Student: The target is the bacterial ribonuclease VapC.

Target sequence: MSGYLLDTNVISELAKTPPDRHVVTFLKTMDDLWVPVIALYEIEYGLQLLPQGRRRNSIAAVMAGFLDEYNERTLSLDGEAAEYAGGLRAEAHRSGRRLRIADALIAGIAAANDLALATRNVADFDYLPIEVTNPWQSA

Starting minibinder sequence: MTYEELMAMSQEELAEEGKKAGDAGDYEFAAQLIQVAIFKGPISKETFREYSELLDSYRDKLQ

Structure prediction before any mutation:
Amino acid sequence: MSGYLLDTNVISELAKTPPDRHVVTFLKTMDDLWVPVIALYEIEYGLQLLPQGRRRNSIAAVMAGFLDEYNERTLSLDGEAAEYAGGLRAEAHRSGRRLRIADALIAGIAAANDLALATRNVADFDYLPIEVTNPWQSA
Amino acid sequence: MTYEELMAMSQEELAEEGKKAGDAGDYEFAAQLIQVAIFKGPISKETFREYSELLDSYRDKLQ
Repeated sequence: MSGYLLDTNVISELAKTPPDRHVVTFLKTMDDLWVPVIALYEIEYGLQLLPQGRRRNSIAAVMAGFLDEYNERTLSLDGEAAEYAGGLRAEAHRSGRRLRIADALIAGIAAANDLALATRNVADFDYLPIEVTNPWQSA
Repeated sequence: MTYEELMAMSQEELAEEGKKAGDAGDYEFAAQLIQVAIFKGPISKETFREYSELLDSYRDKLQ
């Protein structure tokens, strides 16, 4: 009920120099944050595409530090989450929306674990039966 | 600075290197190092406030 699953774009804000201060505060001060396993995939993919250099090294170090802290709070895609994801994606389709498969899987994990979804892209999820919040707009 | 070097440094060492970069006018690298420090591990409320103020100052210089 009172926890947040992090959409990848919230964590990816840490790749900016510097990131939005509201997002940094959200990530460092909220106690009940969870990371979907899909975010691990997306973050690794993004890191591998970055050109070699000082900036890539800094981003990789920030991500490693953050993800290591959340190792015990990383949620897998299990059968229940997968079934929720399929249902949510079908509901999006019936609503005339194109929900990306990664977004559907993340939303499914949130639904299966009764978590709110923290995301920059509220409009991608707010028509679905999941609670959504935008950390960029939290005070 | 390599990824391996950054990972081997403590939170305090990263912040000190960030301050040195900022004093030298390299505000982008300063901000990067303070970010690595903030997310290196557990951080006290007082230290987080200090590093956040540094990050804010470097953000202002980069705009």

Tutor: Every complex here is a computed model, so structures and binding outcomes alike are predictions, not measurements.

Student: What does F39Y do to the binder?

Tutor: It makes a poorer predicted binder. F39, on helix 3, nestles among target L14, V24, L27, K28, V62 and F66, while tyrosine keeps only L14, K28 and F66. Its hydroxyl probably suits this largely nonpolar patch badly.

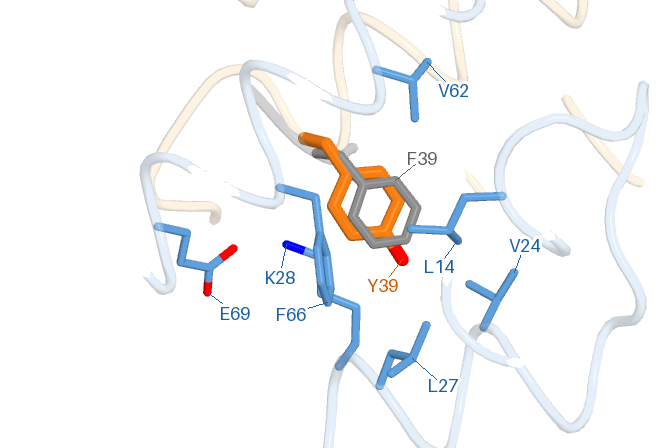
F39Y beside target L14, K28 and F66, with the old side chain gray, the new one orange and target residues blue. Only one of the repeated predictions is pictured each time, with dashes for its possible hydrogen bonds; the text counts only contacts that most of the models share.

Student: And G41E/I43R/L62M?

Tutor: That variant is a far poorer predicted binder. The binder's loop loses the backbone hydrogen bond from G41 to target K28, and R43 reaches target E69 but brings positive charge near that lysine. M62 settles against target P18. The loop changes may be responsible, though neither is isolated.

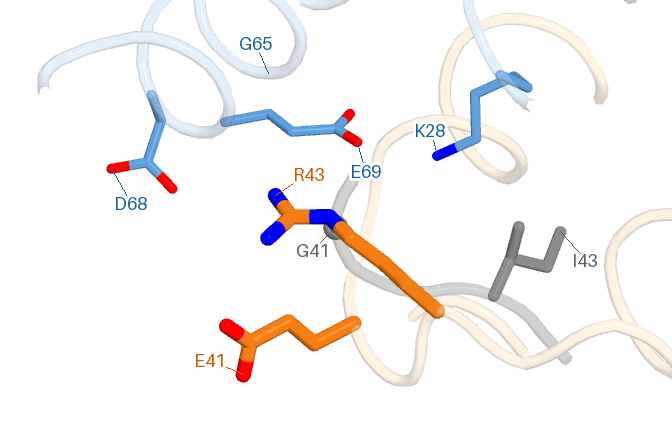
I43R and G41E near target K28 and E69.

Student: How does E28D/F39W/R59Q fare?

Tutor: It is a poorer predicted binder than the start. D28 only grazes target T17, W39 misses target V24, and Q59 lacks arginine's hydrogen bond to the backbone of target P19. Any of these could contribute.

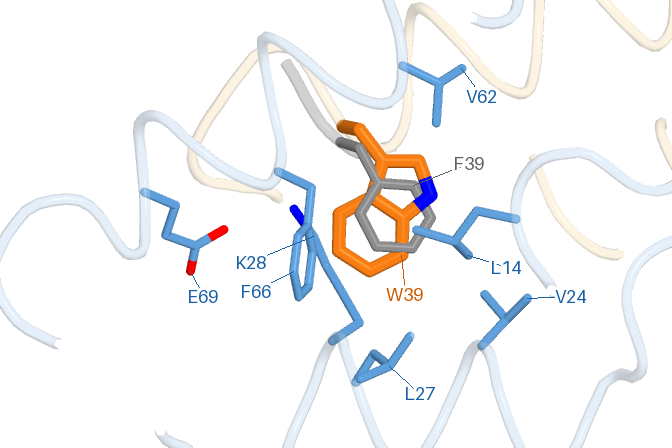
F39W among target L14, V24, L27 and F66.

Student: What about Q11R/A31S/Q35I?

Tutor: This is a better predicted binder and becomes the working design. Q35 hydrogen-bonds to the backbone of target L14 and K16. Isoleucine gives that up, stays against target P19 and adds V62, so nonpolar packing may be worth more here. S31 meets target P18, and R11 has no stable partner. The credit cannot be divided among them.

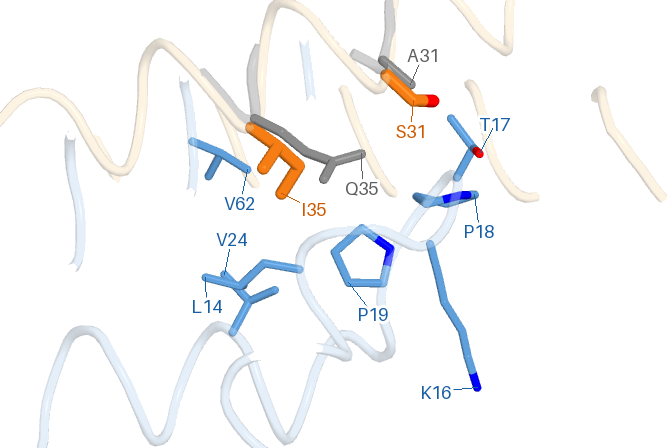
Q35I and A31S with target P18, P19 and V62.

Student: What happens with V36M/G41R?

Tutor: We get a poorer predicted binder. M36 keeps target A61 and V62 but loses S58, and binder I35 and F39 both leave V62, perhaps disturbed by the longer side chain. R41 reaches target E69, but replaces the hydrogen bond to target K28 with a nearby positive charge.

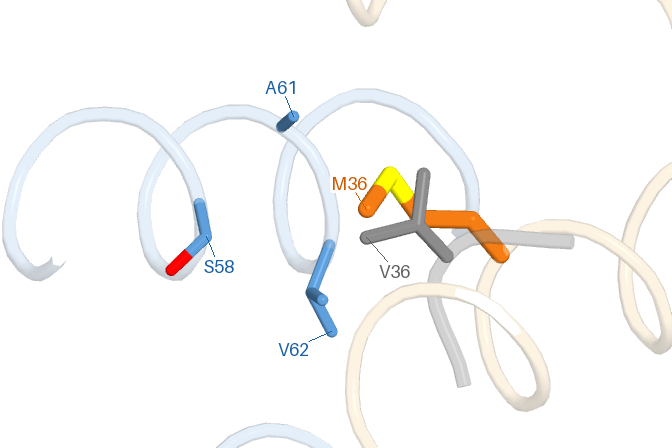
V36M beside target S58, A61 and V62.

Student: And V36T/F39Y/F48L?

Tutor: It is a poorer predicted binder than the working design. T36 retains only target A61, L48 loses target V24 and T25, and Y39 shifts toward target G65 and E69. Binder G41 also loses its hydrogen bond. Tyrosine is unfavorable alone, so it plausibly contributes here.

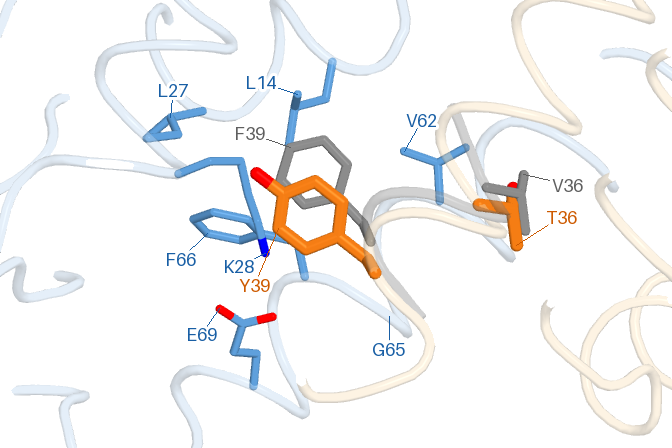
F39Y and V36T near target V62, G65, F66 and E69.

Student: What comes of F39I/L62Y?

Tutor: A far poorer predicted binder. The model cannot place it reliably on the target, so no contacts explain the result. Removing the binder's F39 ring is a reasonable suspect, but L62Y could also matter.

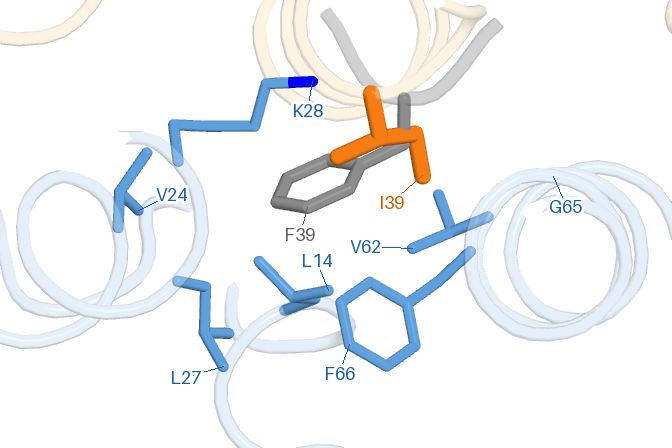
F39I with target L14, L27, K28 and F66.

Student: How about V36L/L54I?

Tutor: The pair gives a better predicted binder, and both substitutions carry forward. The contacts offer no clear reason: L36 keeps target A61 but loses S58 and V62, and position 54 has no lasting target contact before or after. Elsewhere, binder E28 gains a salt bridge to target R55, and binder L6 reaches target S58.

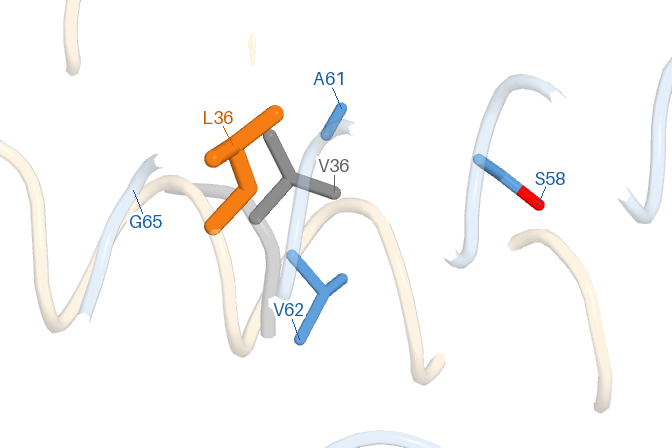
V36L beside target S58, A61 and V62.

Student: What does Y3L/L6Y do?

Tutor: It yields a far poorer predicted binder. On helix 1, L3 keeps target A60 and A61 but loses A64, while Y6 adds target N57. Binder E28's salt bridge also disappears. Moving the large ring may change how the binder sits against this target helix.

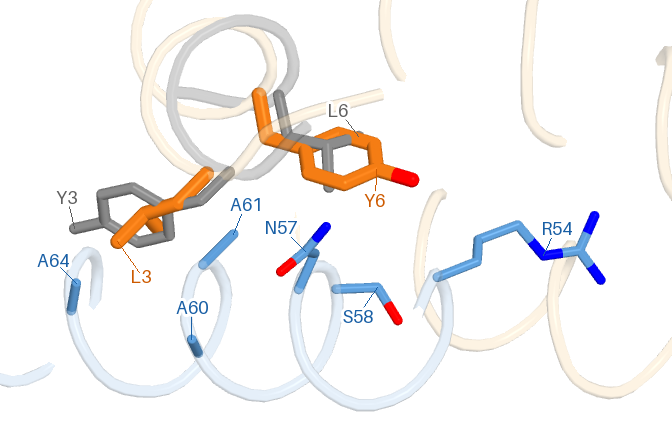
Y3L and L6Y along target N57, A60, A61 and A64.

Student: And R59L alone?

Tutor: That variant is a far poorer predicted binder. Leucine lies against target P18 and P19, but its side chain cannot donate arginine's hydrogen bond to the P19 backbone. Binder S31 also loses target T17 and P18. Nonpolar contact seems an inadequate replacement here.

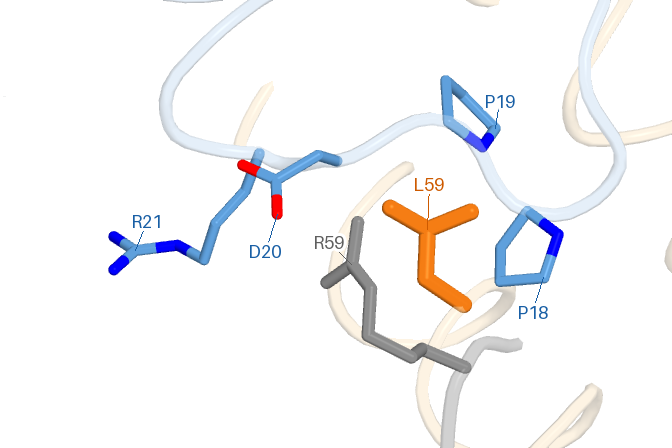
R59L beside target P18 and P19.

Student: What about E28F?

Tutor: It makes a better predicted binder and joins the working design. Phenylalanine gives up the salt bridge to target R55, yet still touches T17 and R55 and adds I59. The ring probably benefits from covering that isoleucine and the arginine's hydrocarbon stem. Nearby, binder Q32 switches its hydrogen bond from target S58 to the L14 backbone.

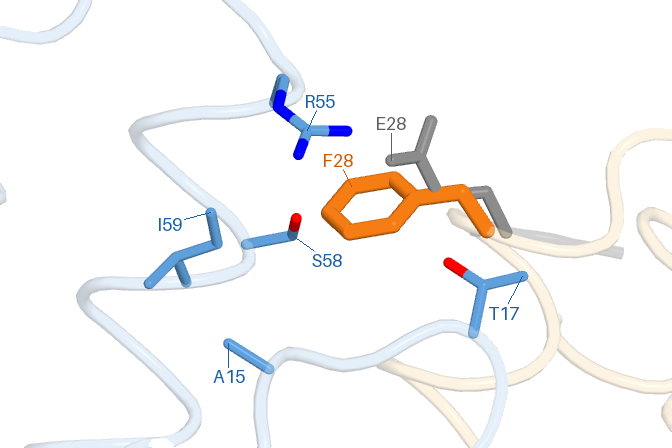
E28F among target T17, R55 and I59.

Student: How does F28L/Q32H/G41P compare?

Tutor: It comes out a poorer predicted binder. L28 loses target T17 and I59, and P41 touches target E69 but drops the bond to K28. H32 hydrogen-bonds to target S58 and the A15 backbone instead of L14, apparently without compensating, although its own effect is unknown.

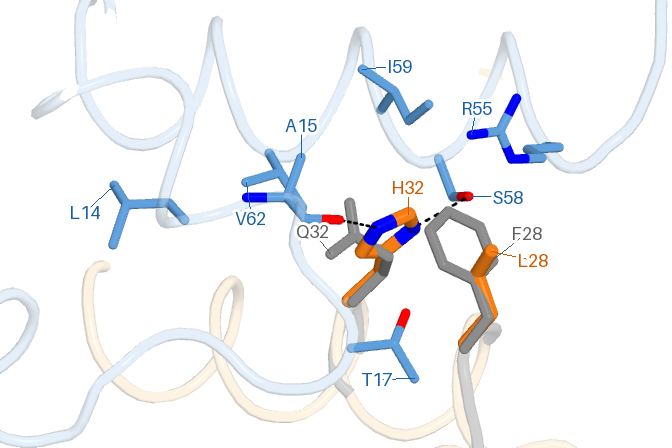
Q32H and F28L near target A15, R55, S58 and I59.

Student: And F29M/I35R/I38L?

Tutor: The result is a far poorer predicted binder, with no dependable bound arrangement to inspect. In the working design, F29 touches target R54 and S58, I38 holds target K28, and I35 sits among target L14, P19, V24 and V62. Burying arginine in that last, nonpolar group would plausibly be costly.

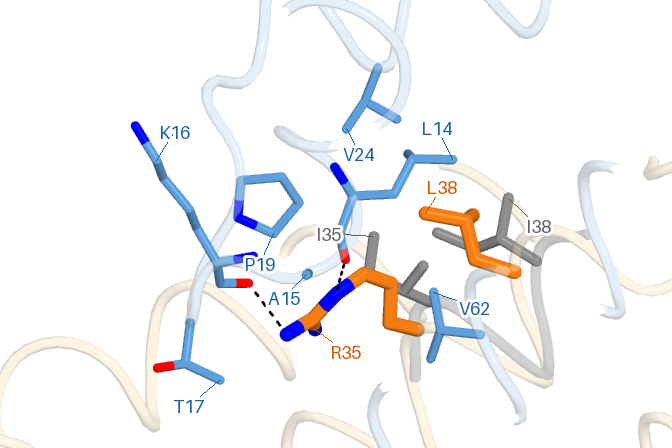
I35R and I38L with target L14, P19, V24 and V62.

Student: What does R59Q do by itself?

Tutor: Glutamine makes a poorer predicted binder. It keeps target P18 but loses the hydrogen bond to the P19 backbone, perhaps because it is too short.

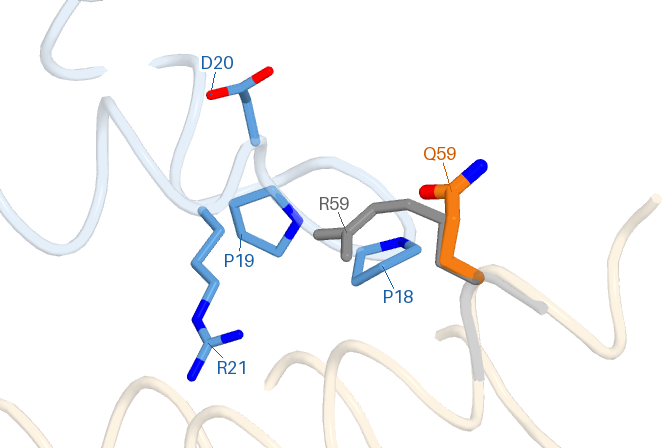
R59Q beside target P18 and P19.

Student: And R59E?

Tutor: This too is a poorer predicted binder. Target P18 stays in contact, the P19 bond goes, and binder D56 no longer packs against target R21. Every replacement of R59 loses that bond, suggesting it matters, though this does not explain why leucine fares especially badly.

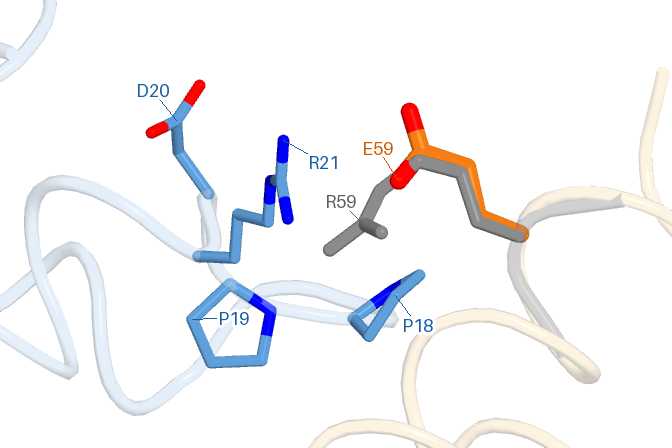
R59E near target P18, P19 and R21.

Student: What about D26H/L36G?

Tutor: Together they make a far poorer predicted binder. H26 loses aspartate's salt bridge to target R54. Where L36 rests on target A61 and V62, glycine scarcely reaches V62, and it may also destabilize the binder's helix. Either substitution could account for the drop.

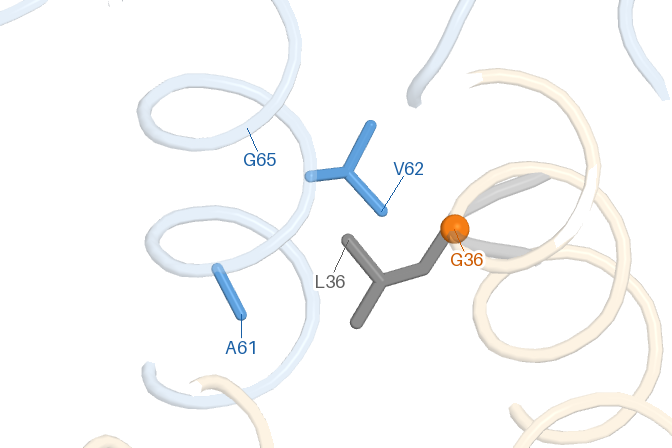
L36G beside target A61 and V62.

Student: Which design is best overall?

Tutor: The one carrying Q11R/E28F/A31S/Q35I/V36L/L54I. It is a far better predicted binder than the start, with a confidently modelled interface.

Final sequence: MTYEELMAMSREELAEEGKKAGDAGDYFFASQLIILAIFKGPISKETFREYSEILDSYRDKLQ

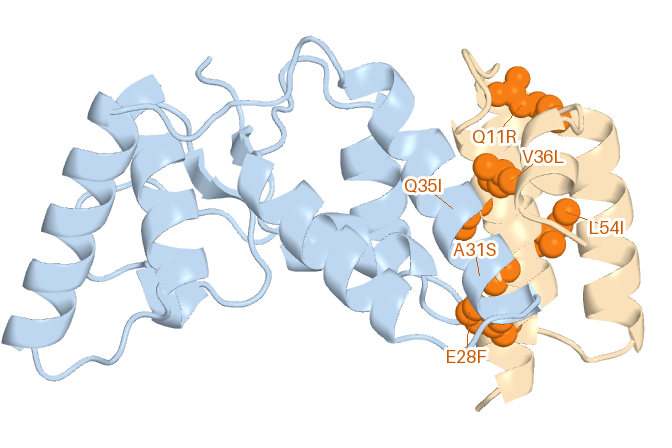
The whole final complex, with the target pale blue, the binder pale orange and side chains that differ from the start as orange spheres.

Student: What does this target want from a binder?

Tutor: The predictions favor a largely nonpolar face on binder helix 3. That means phenylalanine at 28 against target T17, R55 and I59, and phenylalanine at 39 against target L14, L27, K28 and F66. Between them, isoleucine at 35 and leucine at 36 cover the area around target V62, though their support comes from combined substitutions.

Around that face, the predictions favor binder R59 for its hydrogen bond to the target P19 backbone. With less certainty, they favor keeping binder D26 paired with target R54, G41 bonded to target K28, and the aromatic rings of binder Y3 and F48. They argue against replacing F39 or R59 and, more tentatively, against a charge at 35, glycine, threonine or methionine at 36, and arginine in the binder loop facing target K28.